# Antibody variants against an archaeal YcfA-like protein

The binder, an antibody Fv, covered a mostly β-strand surface of an archaeal YcfA-like protein, where aromatic side chains lay among charged and polar ones. Every structure and binding outcome described here came from computation rather than experiment.

Target sequence: MSNDLLKLPVVSAKEAIKALEHLGFQVYRQTGSHIHLWNEKRNLVVTVPNHPELAKGTLISIMKQARLERKEFISALNR

Starting design: VH: QVQLVQSGAEVKKPGASVKVSCKASGYTFTDNYMHWVRQAPGQGLEWMGRINPENGVKKYAPRLQDRVTMTRDTSTSTVYMELSSLRSEDTAVYYCARDPINSSGPFDYWGQGTTVTVSS VL: DVVMTQSPLSLPVTLGQPASISCKSSQSVDDPGLLTSFNWFQQRPGQSPRRLIYEISKRDSGVPDRFSGSGSGTDFTLKISRVEAEDVGVYYCMQESPAQATFGQGTRLEIK

Co-folded model of the target and the binder:
């Protein structure tokens, strides 16, 4: 939803990774400027560009790879 | 210089357990997975599992999951592999191998190997 | 489960001649949404394994440029342009994913 895009906070790679770790993902590998996380129970891989500020399109891609709704992701960011 | 120094050879009877150590030096212990790989006499390499030394999270090969335990001691930069209910087919050289999470990929440095012999 | 199949299993080579080792994986490394890596190792007689190639084609530090790796999908090759006496040993391919690592059976390289 386009409205959900406008409500996303400004997020670093470090903050996104921390949120994903709260959701059961673990850093598995880093290749160049990309950090790869794996959730074993859900068998999902998520790739996060290692940037101090992530573009909104990148945050949407991360949520899609992680099979997350906006609420879930924002809740994990606030933990 | 990266070094992985393993404990010495072991001779065990069937049904016993063995615990092999791997002491790491020359790098940041907690930024690197440690894997265990074994090699039966005249055979190829078999992956046993890995441990993340930062948080202790483990992944074991399914065929060994019921018998293998991996632990670490961050104060001594040492990982351990314990294999229980030993059988003759567990006779092998056991290697630890480093996996830098954020650089050149898996198994870039190997320990010298620990021979474990299981015989009656 | 991933199965890695090497050929040949035994490779006698004349000193100074090229050698080629094939490895086939039962699972493509190009599968999107699956993070895997493909690697080659050398084990000289009486020694621990040594990594030669990572990420399909990248030589590890200190590995001579006569070694090269190539491939994609399920088919991979290790080549030695001119075999030297120190190249005697067993060569293993390996595929690693977050769930597991799997080695090929090994290829024994010998000087004839």
């Amino acid at each position: 939803m386009s409205n959900d895009l406008l409500k996303l906070p400004v997020v670093s790679a470090k903050e996104a990774i921390k949120a994903l770790e709260h959701l059961g993902f673990q850093v598995y590998r880093q290749t160049g400027s990309h950090i790869h996380l794996w959730n074993e129970k859900r068998n999902l891989v998520v790739t996060v560009p290692n940037h101090p500020e992530l573009a909104k399109g990148t945050l949407i891609s991360i949520m899609k790879q992680a099979r997350l709704e906006r609420k879930e992701f924002i809740s994990a960011l606030n933990r | 210089q990266v070094q992985l120094v393993q404990s010495g050879a072991e001779v065990k009877k069937p049904g016993a357990s063995v615990k092999v150590s791997c002491k790491a030096s020359g790098y940041t212990f907690t930024d690197n997975y440690m894997h265990w790989v074994r090699q039966a006499p005249g055979q190829g390499l078999e992956w046993m599992g890995r441990i993340n030394p930062e948080n202790g999270v483990k992944k074991y090969a399914p065929r060994l999951q019921d018998r293998v335990t991996m632990t670490r001691d961050t104060s001594t930069s040492t990982v351990y592999m314990e294999l229980s209910s030993l059988r003759s087919e567990d006779t092998a050289v056991y290697y630890c191998a480093r996996d830098p999470i954020n650089s050149s990929g898996p198994f870039d440095y190997w320990g010298q190997g620990t021979t474990v012999t299981v015989s009656s | 489960d991933v199965v890695m199949t090497q050929s040949p299993l035994s490779l006698p080579v004349t000193l100074g001649q090229p050698a080629s080792i094939s490895c086939k994986s039962s699972q493509s490394v190009d599968d999107p949404g699956l993070l895997t890596s493909f690697n080659w190792f050398q084990q000289r007689p009486g020694q621990s394994p040594r990594r030669l190639i990572y990420e399909i084609s990248k030589r590890d530090s200190g590995v001579p440029d006569r070694f090269s790796g190539s491939g994609s999908g399920t088919d991979f090759t290790l080549k030695i342009s001119r075999v030297e006496a120190e190249d005697v040993g067993v060569y293993y391919c390996m595929q690693e994913s977050p769930a597991q690592a799997t080695f090929g059976q090994g290829t024994r390289l010998e000087i004839k």

Binder residues carry H: for the heavy chain or L: for the light chain, and unprefixed residues belong to the target. Numbering runs sequentially along each chain and follows no antibody scheme.

## 1. H:R50E and H:P106E

Given H:R50E and H:P106E, the variant was expected to fall far short of the starting design in binding. H:R50 in CDR-H2 had rested against Y28, while H:P106 in CDR-H3 had only grazed R29. The variant could not be placed reliably on the target. Arginine suits an aromatic face better than glutamate does, and proline stiffens a loop, so either loss could have mattered.

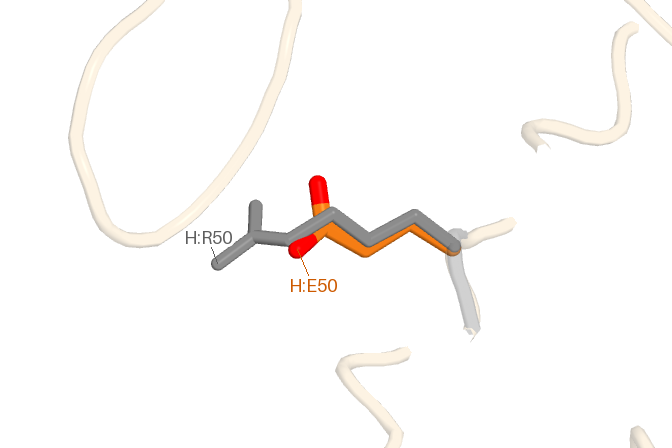
H:R50E with the old binder laid onto the new pose, the old side chain gray and the new one orange; target residues, blue in other close-ups, are too distant to draw. These views use one predicted model apiece and draw its polar contacts as dashes; the discussion ignores those that don't recur across predictions.

## 2. H:V57A and H:K59E

Together, H:V57A and H:K59E probably impaired binding. In CDR-H2, H:V57 had brushed Q26 and H:K59 had formed a salt bridge with E40. The new pose was uncertain, but reversing the charge would have set two acids near each other, a plausible source of repulsion.

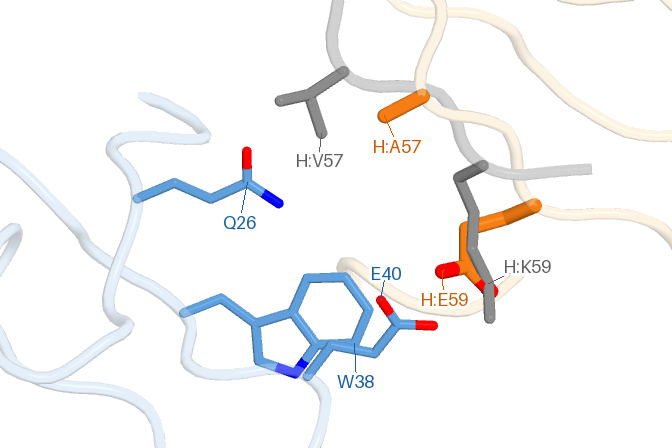
H:K59E and H:V57A with target Q26, W38 and E40.

## 3. H:Y33L and H:R50H

Assessed for binding, the H:Y33L and H:R50H variant was predicted to hold the target less strongly than the starting design. Both original residues had lain against Y28, and H:Y33 in CDR-H1 had also hydrogen-bonded to the V27 backbone. No dependable pose emerged. Leucine lacks the hydroxyl for that bond, and both shorter side chains may have left Y28 less well covered.

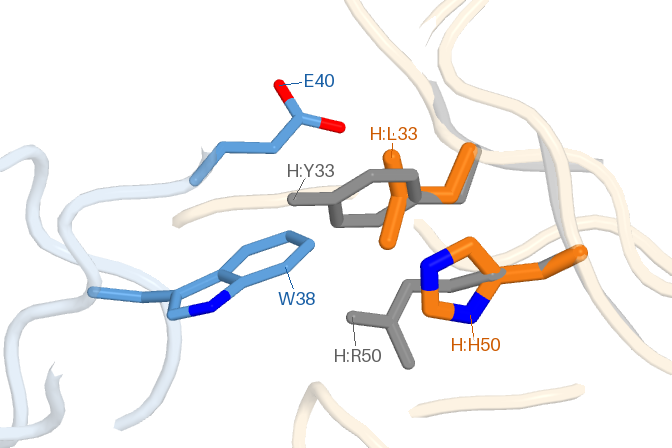
H:Y33L and H:R50H with target W38 and E40, the old binder laid onto the new pose.

## 4. H:Y33F and L:S97F

The H:Y33F and L:S97F variant was compared with the starting design, and its predicted binding was worse. Phenylalanine kept the ring of H:Y33 but lacked the hydroxyl to bond with V27. In CDR-L3, L:S97 had bonded to Y28 through its backbone, which a bulky side chain might have displaced. The modelled complex was too uncertain to separate these explanations.

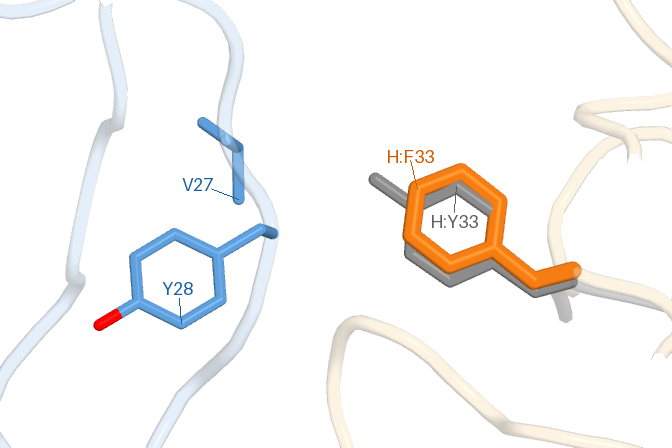
H:Y33F with target V27 and Y28.

## 5. L:L35S and L:A99T

With L:L35S and L:A99T, binding was expected to fall below that of the starting design. L:L35 in CDR-L1 had nestled against Y28 and H36, and L:A99 in CDR-L3 against W38. The new contacts could not be established. Serine offers little nonpolar surface to those rings, and branched threonine may have fitted poorly beside the tryptophan.

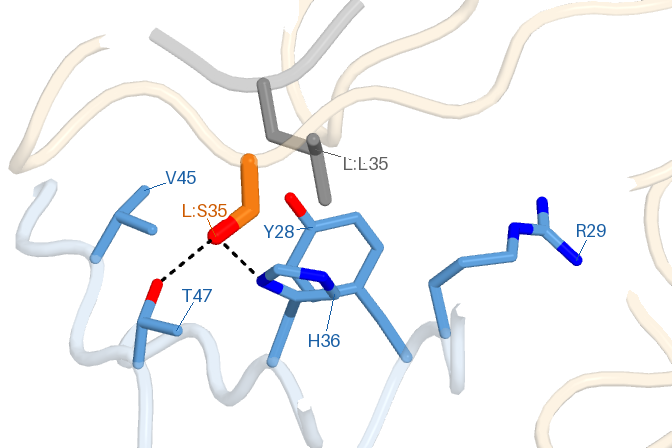
L:L35S with target Y28, R29, H36, V45 and T47.

## 6. H:R50Y and L:E96Y

The pair H:R50Y and L:E96Y probably weakened binding. L:E96 in CDR-L3 had made a hydrogen bond to Y28 and a salt bridge with R29, while H:R50 had also leaned on Y28. Two added rings may have crowded that tyrosine, although there was no trustworthy pose to confirm it.

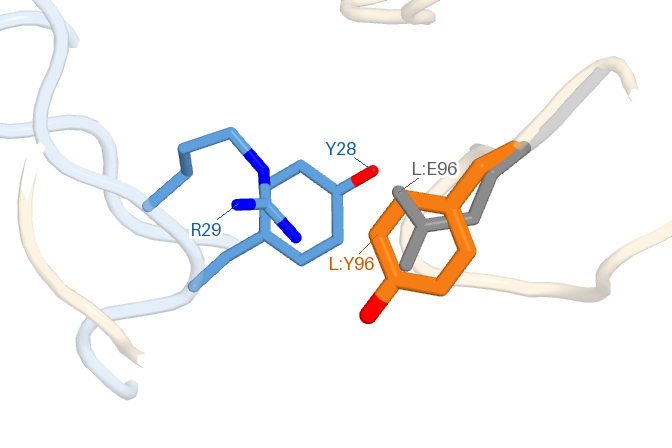
L:E96Y with target Y28 and R29.

## 7. H:K59I and L:E96S

The H:K59I and L:E96S variant was modelled as binding less strongly than the starting design. The changes removed the charges behind the salt bridges from H:K59 to E40 and from L:E96 to R29. Its position on the target was unresolved, and neither change could be blamed alone.

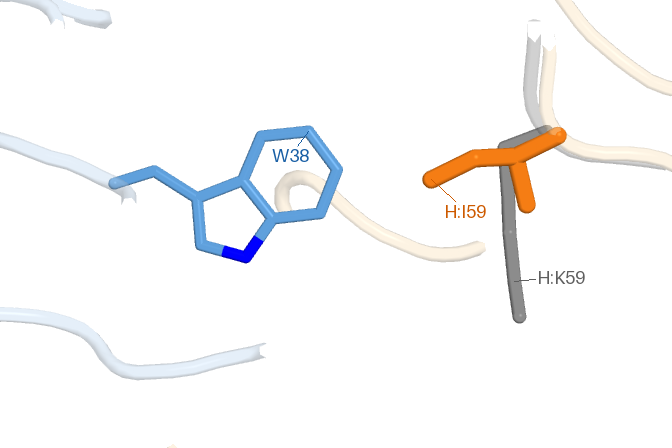
H:K59I with target W38, the old binder laid onto the new pose.

## 8. H:V57I and H:N102D

Set against the starting design, the H:V57I and H:N102D variant was judged about equivalent in predicted binding. H:V57 had skimmed Q26, H:N102 in CDR-H3 had skimmed Q30, and their replacements did the same. Such marginal contacts apparently tolerated an extra carbon or a new charge. Neither change was kept.

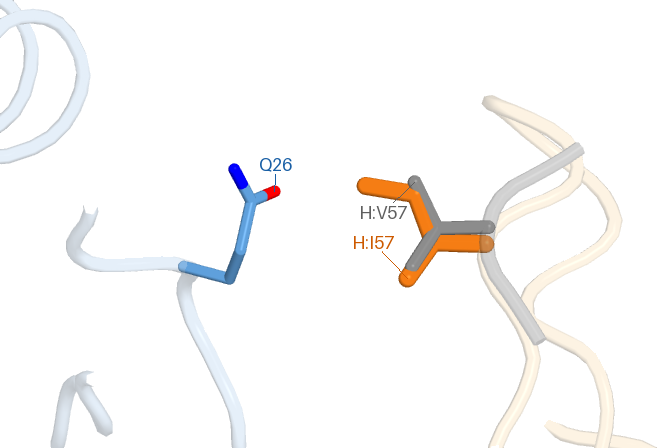
H:V57I with target Q26.

## 9. H:P53A and L:E96L

Given H:P53A and L:E96L, the variant was expected to surpass the starting design in binding. Position H:53 in CDR-H2 had no consistent target contact before or after. L:L96 gave up the glutamate's hydrogen bond and salt bridge and only grazed Y28 and R29, so the contacts did not explain the gain.

Stripping water from a carboxylate can cost more than its bonds repay, which might have favored leucine. Removing the proline might also have eased CDR-H2. Both changes were carried forward in the best design so far.

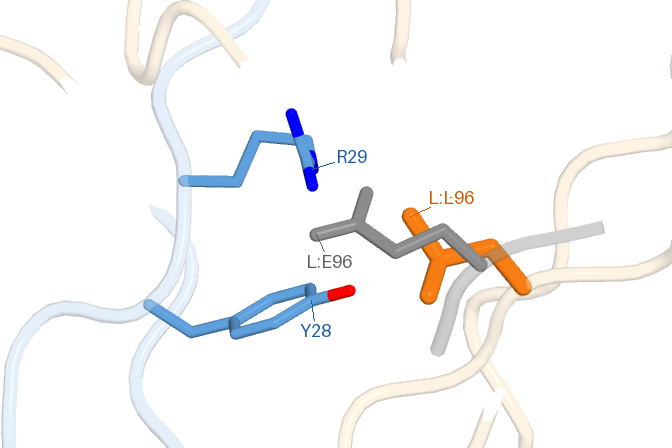
L:E96L with target Y28 and R29.

## 10. H:N102Y and L:P98W

H:N102Y with L:P98W probably impaired binding relative to the step 9 design. H:Y102 pressed against Q30, which the asparagine had merely brushed. In CDR-L3, L:W98 kept the proline's contacts with Y28 and W38 and also reached N43 and V45. The wider contact did not account for the loss, though the loop may have depended on proline for its shape.

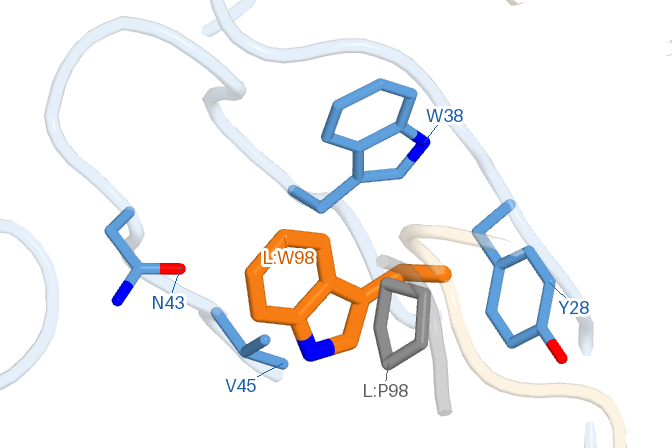
L:P98W with target Y28, W38, N43 and V45.

## 11. H:M34I and H:G105A

The H:M34I and H:G105A variant was computed to bind more strongly than the best design so far. Neither position, in CDR-H1 and CDR-H3 respectively, made lasting contact with the target in either form. Nearby, however, H:S103 gained a backbone hydrogen bond to R29.

Alanine restricts a backbone more than glycine does and may have steadied CDR-H3, while isoleucine may have adjusted the packing beneath CDR-H1. Their effects were not separated, and both were carried forward.

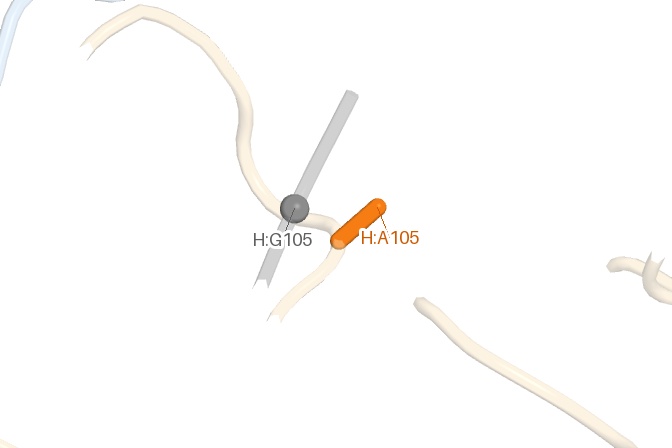
H:G105A, with no target residue close enough to draw.

## 12. H:R50T and H:D99S

The H:R50T and H:D99S variant was compared with the step 11 design, and its predicted binding was far worse. H:R50 had covered Y28, and H:D99 in CDR-H3 had formed a salt bridge with R29. No reliable pose was found. Short, neutral replacements plausibly loosened the hold on both neighboring target residues at once.

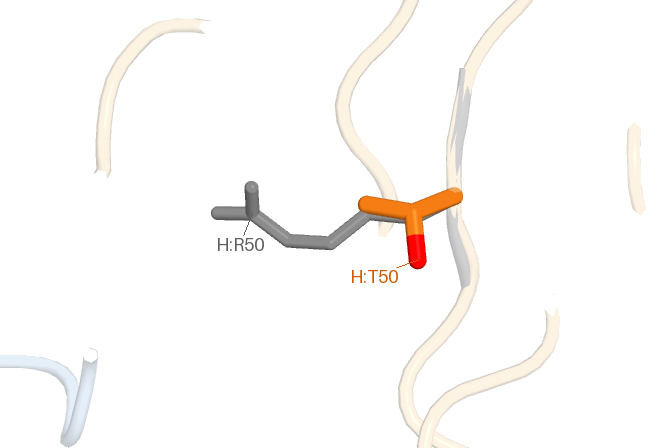
H:R50T with the old binder laid onto the new pose and no target residue near enough to draw.

## 13. H:I101L and L:P98L

With H:I101L and L:P98L, the variant was expected to fall far short of the best design so far in binding. H:I101 in CDR-H3 had lain against R29 and made a backbone-to-backbone hydrogen bond with Q30, while L:P98 had sat against Y28 and W38. The new arrangement was uncertain. Both sites stayed nonpolar, which suggested that shape or backbone preference mattered: leucine has neither isoleucine's β-branch nor proline's ring.

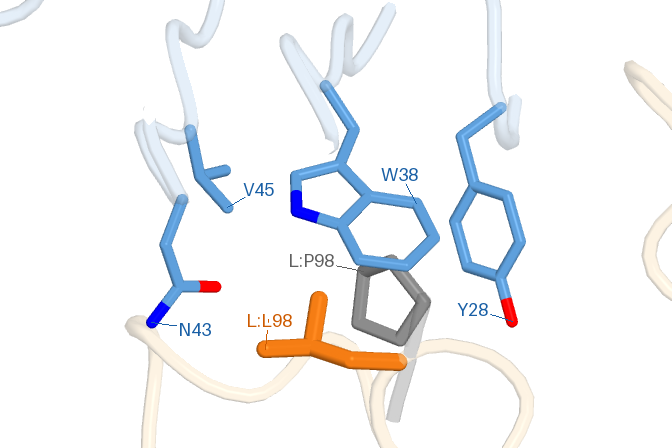
L:P98L with target Y28, W38, N43 and V45.

## 14. H:Y33F and L:L96E

Combining H:Y33F and L:L96E probably weakened binding. In the best design so far, H:Y33 hydrogen-bonded to the Y28 backbone; phenylalanine kept the packing against Y28 but lost that bond. L:E96 recovered its hydrogen bond to Y28 and salt bridge with R29, and the L:S97 backbone bonded to Y28 again. The missing hydroxyl, the cost of burying an acid, or both may have outweighed these gains.

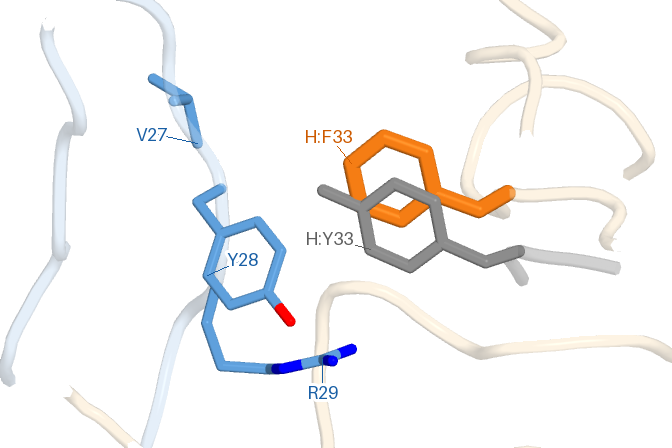
H:Y33F with target V27, Y28 and R29.

## 15. H:D99S and L:L96D

The H:D99S and L:L96D variant was predicted to bind far less strongly than the best design so far. H:S99 lost the salt bridge with R29 and made no stable contact. L:D96 took over that bridge, adding a backbone hydrogen bond to R29 and a hydrogen bond to Y28.

Elsewhere, the L:L35 and L:S97 backbones gained bonds to R29 and Y28 respectively, and H:I101 reached V27. However, H:Y33 lost its bond to Y28, and the H:P100 and H:S103 backbones lost theirs to R29. Light-chain bonds apparently could not replace the heavy chain's grip.

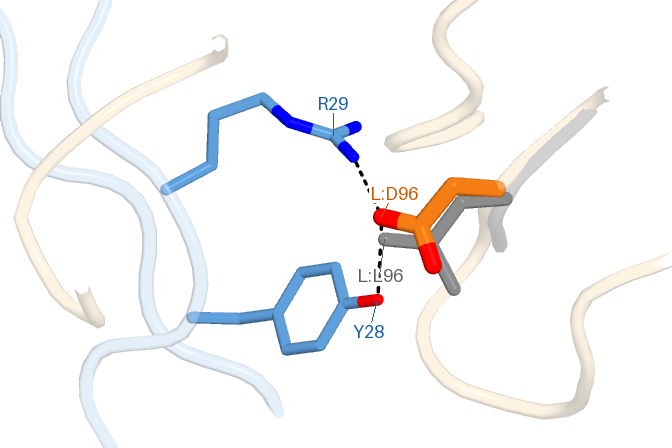
L:L96D with target Y28 and R29, the old binder laid onto the new pose.

## The best design and what the target favored

The step 11 design was the best overall, carrying H:M34I, H:P53A, H:G105A and L:E96L. Its predicted binding was far better than that of the start, and its interface was modelled with moderate confidence.

Final design: VH: QVQLVQSGAEVKKPGASVKVSCKASGYTFTDNYIHWVRQAPGQGLEWMGRINAENGVKKYAPRLQDRVTMTRDTSTSTVYMELSSLRSEDTAVYYCARDPINSSAPFDYWGQGTTVTVSS VL: DVVMTQSPLSLPVTLGQPASISCKSSQSVDDPGLLTSFNWFQQRPGQSPRRLIYEISKRDSGVPDRFSGSGSGTDFTLKISRVEAEDVGVYYCMQLSPAQATFGQGTRLEIK

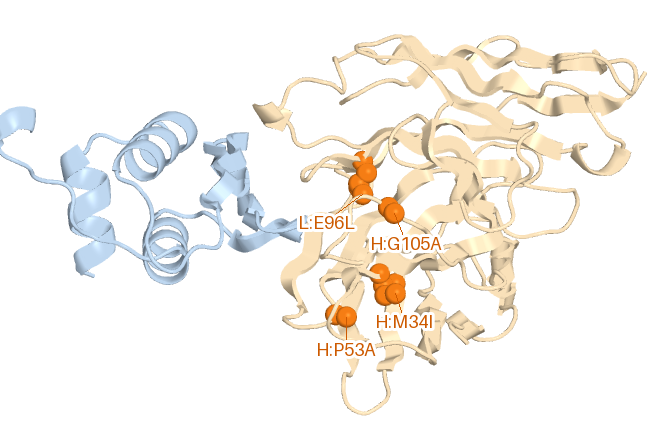
The whole final complex, with the target pale blue, the binder pale orange and side chains that differ from the start as orange spheres.

The predictions favored close packing around Y28 and W38: a ring with a hydroxyl at H:33, arginine at H:50, leucine at L:35, proline at L:98 and a small alanine at L:99. They favored a positive charge at H:59 for E40 and an acid at H:99 for R29. CDR-H3 further held R29 through the H:P100 and H:S103 backbones and the packing of H:I101, whose backbone paired with Q30.

The preferred design also had nonpolar leucine at L:96 and, away from direct contact, isoleucine at H:34 and alanine at H:53 and H:105. Because changes came in pairs, each single-position preference remained an inference. On balance, the predictions argued against removing the charges at H:50, H:59 or H:99, replacing L:P98, placing an acid at L:96, or choosing a variant simply because it made more contacts.